# Minibinder substitutions against an archaeal RNA 2',3'-cyclic phosphodiesterase

An arginine on a β-strand marks this site on the RNA 2',3'-cyclic phosphodiesterase of a Nitrososphaerota archaeon. Acidic, aromatic and aliphatic side chains of a 64-residue helical minibinder gather around it.

Target sequence: MRAFVALEVPRESVITAMVSVQEELSKTQADLKVVSRENLHFTVKFLGEISEWQAREADKRLKSLELGRAAVTLEGVGAFPSPGHPNVIWAGVAQADRGKIVPMAERVIAELRGIGEEDSRPFQPHITLARVRSAAKREALVSFLQLNATRKFGSVELTHLKFKSSELTPRGPVYADVGVYPLR

Starting binder: SRKAREIAALARNLYYYKLDHEEHYLYGPEPGAPPTPAGIRQFRREMAPTTRLILRWVREVLAR

Backbone model:
């Protein structure tokens, strides 16, 4: 199964603020695929294609992991690889709150060492809002990102870690929960 | 035509999946940072089966 581990965003007002930005992005008429509201999340670790045995091992490790809750402020609209070349558009975490989410994510990544794909890159907390499918209206997207670099989305308490599967379909990915782990 | 529209939609989804795989394997925390060799290998390993799956769906559309 193709799988990943994510932190859920359980606050409706924050989700609504992100959806509002997605609607504004769509008005640029750029060629975008927006992420559905139920799939707005922080990906902590992407495992890639894993076996059933690897999935059971990941579930065991995540069940035993004791993580505290954290409240973070969501702020800024950014892009990968950069705001000047936007391929993936995302909502960020306020700089002051990175110390609350980055260590939590790094503990999860370390716990899952040896399961799935290895990734030596530092964890970058972000919530993907849209993926850009062509160069259409790129200048409008770049301008949008400049104007929204400090866009406020509100604060959320992180309460659950999820182990999820991703199935590729002709109409896009379909996600399912494989495991749900409350934070304390 | 309907078949042409369906194939165009699959091509857009292949590009969408390419961007999804780039996000997971290639992009770094700093703007413009180059991909790592490990990330490139992982991306290539994931893209091959994804591309085969899209091509299978294109063949299924054409067979109807």
């Amino acid at each position: 199964m193709r799988a990943f581990v994510a932190l859920e965003v359980p606050r409706e007002s924050v989700i609504t603020a992100m959806v509002s930005v997605q609607e504004e992005l769509s008005k640029t008429q750029a060629d975008l695929k927006v992420v559905s509201r139920e799939n707005l999340h922080f990906t902590v670790k992407f495992l890639g294609e894993i076996s059933e045995w690897q999935a059971r091992e990941a579930d065991k490790r995540l069940k035993s992991l004791e993580l505290g809750r954290a409240a973070v402020t969501l702020e800024g609209v950014g892009a990968f690889p950069s705001p000047g070349h936007p391929n993936v558009i995302w909502a960020g975490v306020a700089q002051a709150d990175r110390g609350k989410i980055v260590p939590m994510a790094e503990r999860v990544i370390a716990e899952l060492r040896g399961i799935g794909e290895e990734d030596s890159r530092p964890f970058q907390p972000h919530i993907t809002l849209a993926r850009v499918r062509s160069a259409a209206k790129r200048e409008a997207l770049v301008s949008f990102l400049q104007l929204n670099a400090t866009r406020k989305f509100g604060s959320v308490e992180l309460t659950h870690l999820k182990f999820k599967s991703s199935e590729l379909t002709p109409r896009g990915p379909v996600y399912a929960d494989v495991g749900v782990y409350p934070l304390r | 035509s309907r078949k042409a529209r369906e194939i165009a939609a699959l091509a857009r989804n292949l590009y969408y999946y390419k961007l999804d795989h780039e996000e997971h394997y290639l992009y770094g925390p700093e703007p413009g940072a180059p991909p790592t060799p490990a990330g490139i290998r992982q991306f290539r390993r994931e893209m091959a089966p994804t591309t085969r799956l899209i091509l299978r769906w294109v063949r299924e559309v054409l067979a109807r």

That arginine, target R131, pairs with D20 and E23 on the binder's first helix. All structures and binding effects here come from computation rather than measurement. Each round modifies the parent, meaning the best design so far.

## Round 1: Y25E/W57H

Y25E/W57H ranks far lower than the parent. Binder Y25, on helix 1, rests against target F46 and E117, while W57, on helix 2, covers target L168, T169 and P170. The variant has no reliable pose. Lost aromatic packing and an acid beside E117 are plausible causes, but their effects cannot be separated.

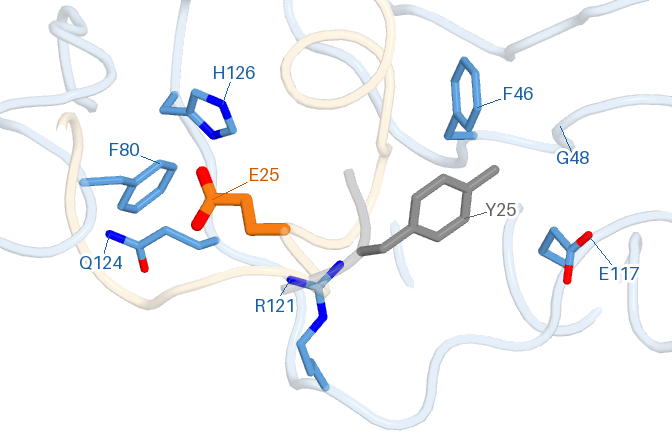
Y25E overlaid on the parent's pose near target F46 and E117, with the old side chain gray, the new one orange and target residues blue. Dashes in these pictures mark polar contacts in a single prediction; only those that persist from model to model count as bonds in the text.

## Round 2: P29F

P29F is predicted to bind worse. In the parent, this loop proline lies against target P122 and Q124. The variant cannot be placed confidently, so a poor fit for the bulky ring is only an inference.

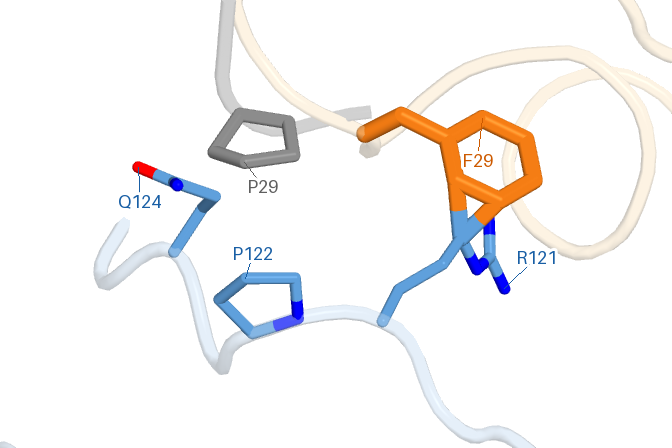
P29F beside target R121, P122 and Q124.

## Round 3: E22H/Q42K

With E22H/Q42K, the modelled interface deteriorates sharply. Binder E22, on helix 1, only grazes target N87, whereas Q42, on helix 2, hydrogen-bonds to target E117 and the E118 backbone. Lysine might seem suited to this acidic patch, but no dependable pose emerges, and either substitution could be responsible.

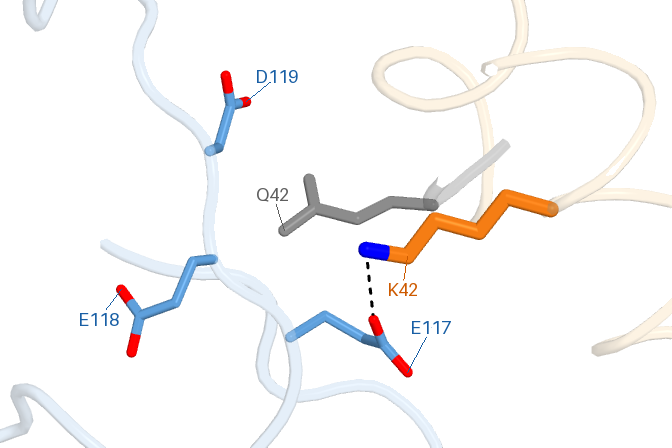
Q42K beside target E117, E118 and D119.

## Round 4: H24W/R45S

H24W/R45S is predicted to destabilize the complex. Binder H24 sits against target F46 and makes a backbone hydrogen bond to R121; binder R45 forms a salt bridge with target E117. Serine cannot keep that bridge and tryptophan may be too large, though the variant's pose is too uncertain to tell.

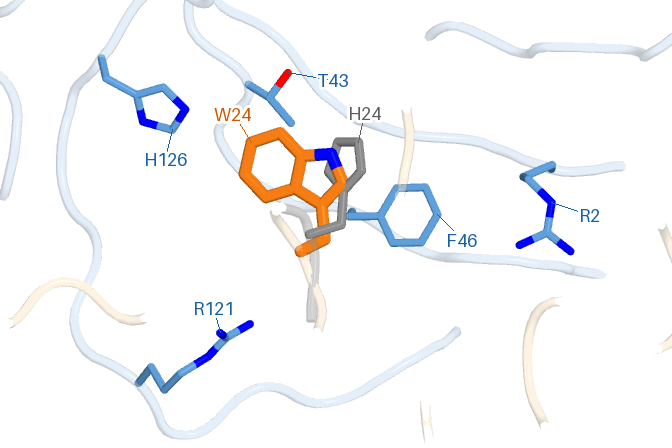
H24W among target T43, F46, R121 and H126.

## Round 5: H21L/P29G

The modelled interface improves with H21L/P29G, which becomes the parent. On helix 1, H21 hydrogen-bonds to target R2, whereas L21 meets target F46, a suitable partner for a nonpolar side chain. G29 gives up the proline's packing and only brushes target R121 and Q124.

Nearby, binder Y16 shifts its hydrogen bond from target R131 to R133, Y17 trades target L168 and P173 for R2, and H24 gains target T43. The benefit may come from leucine packing, a freer loop or both.

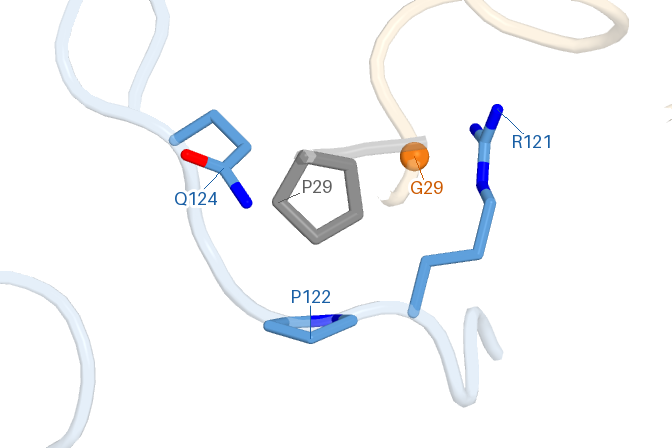
P29G near target R121, P122 and Q124.

## Round 6: L19Y

Predicted affinity is lower for L19Y. The helix 1 leucine lies against target R131; tyrosine also reaches V132 and R133 and hydrogen-bonds to the R133 backbone. However, binder Y15 and Y16 lose their hydrogen bonds to R133, and binder E46 loses its bond to target E49. The larger ring appears to gain contacts at its neighbors' expense.

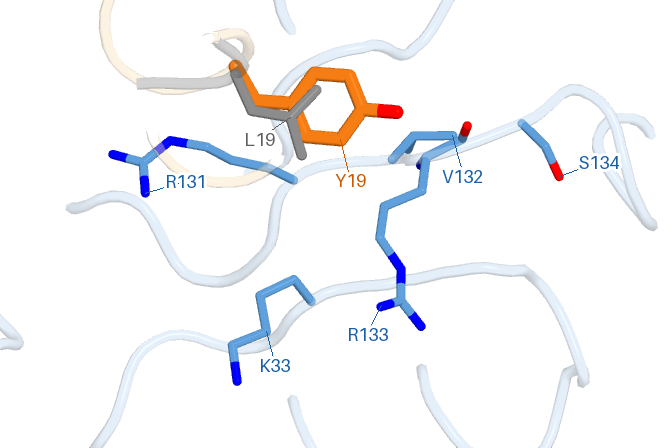
L19Y alongside target R131, V132 and R133.

## Round 7: Y15Q/E23D

Y15Q/E23D ranks lower. On helix 1, Q15 still touches target R133 but lacks the tyrosine's hydrogen bond to its backbone. D23 keeps the salt bridge to target R131 and the hydrogen bond to T128, but loses the bond to H126, probably because it is shorter. Binder D20 also loses its salt bridge with target R2. Either substitution may contribute.

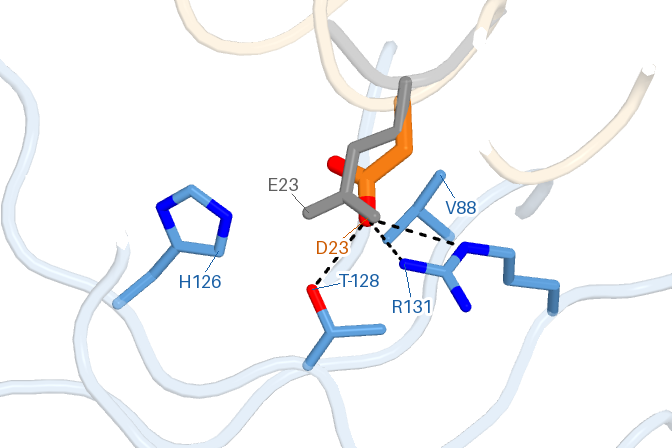
E23D among target V88, H126, T128 and R131.

## Round 8: Q42R

Q42R leaves predicted affinity about the same and is not kept. Arginine replaces the glutamine's hydrogen bond to target E117 with a salt bridge and bonds to the E118 backbone. The cost of desolvating and ordering a long charged side chain may cancel the gain.

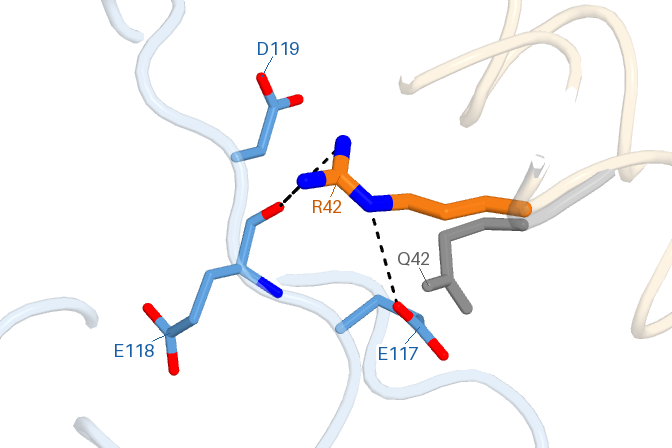
Q42R next to target E117, E118 and D119.

## Round 9: E23D/E46D

E23D/E46D is predicted to bind far worse. Binder D23 again misses target H126. On helix 2, E46 rests on target G48 and E49 and hydrogen-bonds to the E49 backbone, whereas D46 scarcely reaches the surface. Both charges are preserved, suggesting that length matters at one or both positions.

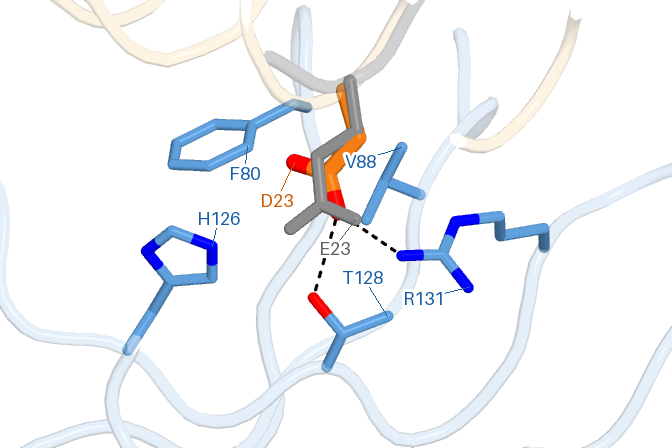
E23D with target F80, V88, H126, T128 and R131.

## Round 10: Y27E/E46I

Predicted affinity is much lower with Y27E/E46I. At the end of helix 1, Y27 lies against target F80, P81 and N87. Glutamate keeps its hydrogen bonds but packs only against F80, and binder I46 makes no lasting target contact. Both variants that replace E46 fare badly, though neither isolates it.

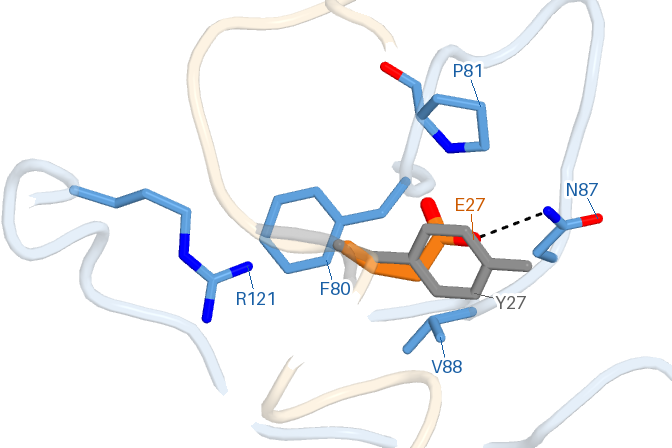
Y27E near target F80, P81 and N87.

## Round 11: Y16D

Y16D is predicted to stabilize the complex greatly and is carried forward. The helix 1 tyrosine lies against target K33 and R133, hydrogen-bonding to the latter. Aspartate keeps the K33 contact and forms a salt bridge with R133. A compact acid likely complements these basic residues better than an aromatic ring does.

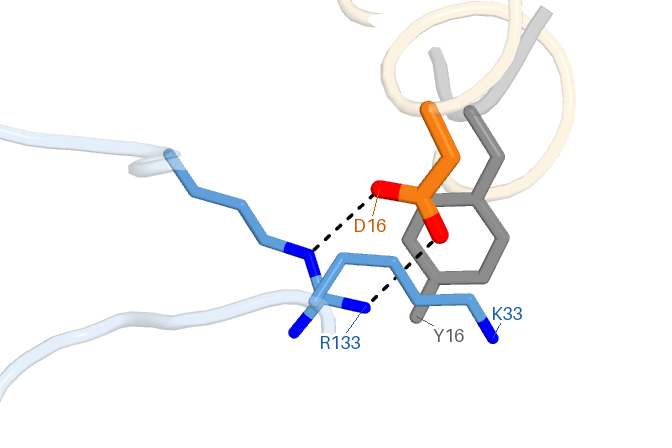
Y16D with target K33 and R133.

## Round 12: Y15H

Y15H ranks about level with the parent, which stays. Histidine still leans on target R133 but drops the tyrosine's hydrogen bond to its backbone. That bond seems dispensable, at least with binder D16 present.

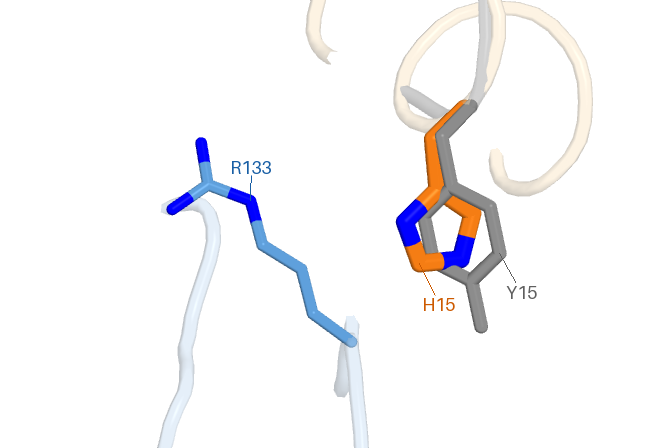
Y15H beside target R133.

## Round 13: N13L/Q42R

Predicted binding is essentially unchanged by N13L/Q42R, and neither substitution is kept. On helix 1, L13 exchanges a hydrogen bond to the target P170 backbone for nonpolar contact with L168 and P170. Binder R42 gains a salt bridge with target E117 but loses the bond to the E118 backbone. These may be even trades, or may offset each other.

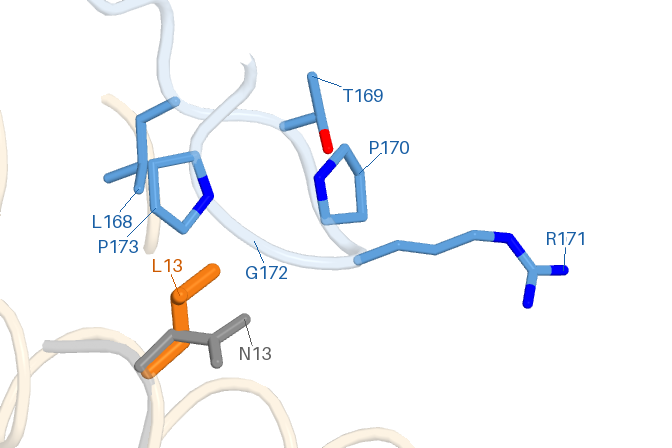
N13L near target L168, T169 and P170.

## Round 14: H24Y/Y27S

The modelled interface deteriorates with H24Y/Y27S. Binder Y24 keeps target F46 but loses T43. The small S27 retains target F80 while giving up P81 and N87, and binder I54 loses contact with target L168. Reduced packing is a likely cause, although each substitution's share is unknown.

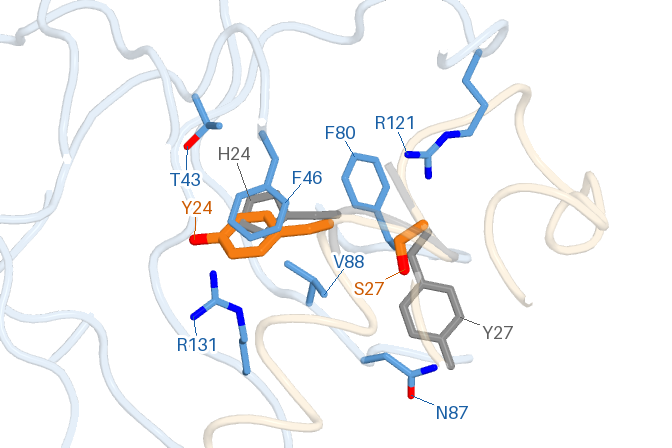
H24Y/Y27S among target T43, F46, F80 and N87.

## Round 15: Y17T/G28I

Y17T/G28I is predicted to bind better and becomes the parent. In the binder's loop, G28 hardly meets the target, whereas I28 settles against target F80, Q124 and H126 and makes a backbone hydrogen bond to R121. On helix 1, T17 largely gives up the tyrosine's contact with target R2 and L168.

Binder L21 and T50 now engage target R2, and N13 bonds to the target T169 backbone, while Y27 loses target F80. The isoleucine's packing is a plausible source of the gain, but the smaller threonine may also let its neighbors settle.

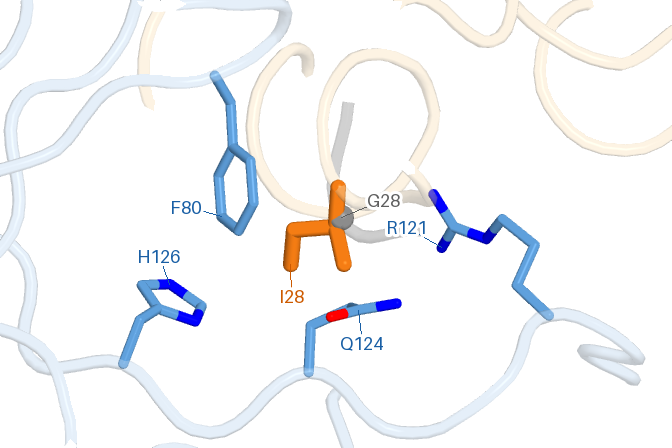
G28I among target F80, R121, Q124 and H126.

## The final design: Y16D/Y17T/H21L/G28I/P29G

The best design overall combines rounds 5, 11 and 15. It ranks far higher than the start, and its interface is confidently predicted.

Final binder: SRKAREIAALARNLYDTKLDLEEHYLYIGEPGAPPTPAGIRQFRREMAPTTRLILRWVREVLAR

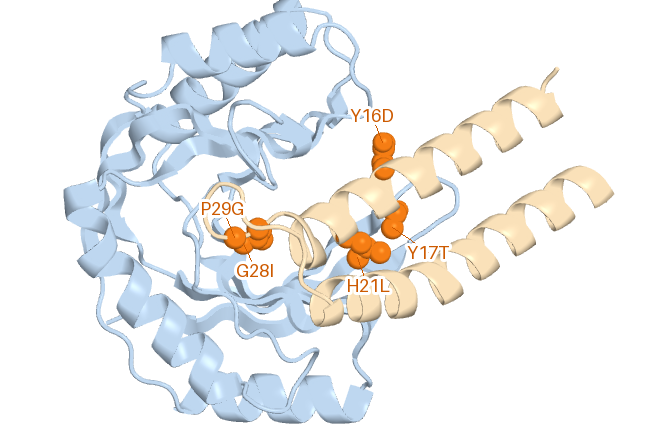
The final complex, with the target pale blue, the binder pale orange and side chains that differ from the start as orange spheres.

## What this target wants from a binder

The predictions favor acids facing the target's basic residues. The clearest case is binder D16, beside target K33 and R133. Binder D20 and E23 pair with target R131, and E46 with target R2. Glutamate's reach appears preferable at 23 and 46, although that evidence comes from paired substitutions.

They also favor nonpolar and ring packing: binder L21, H24 and Y25 around target F46, Y27 at target P81 and N87, I28 at target F80 and H126, and W57 over target L168 to P170. Glycine is accommodated at binder position 29. Binder Q42 and R45 supply polar partners for target E117, with arginine at 42 offering no predicted advantage.

Avoid tyrosine at binder position 19 and phenylalanine at 29. Be wary of shortening the glutamates, enlarging H24, or removing the large aromatics at 25, 27 and 57, since every variant containing such a change ranks lower, as does E22H/Q42K.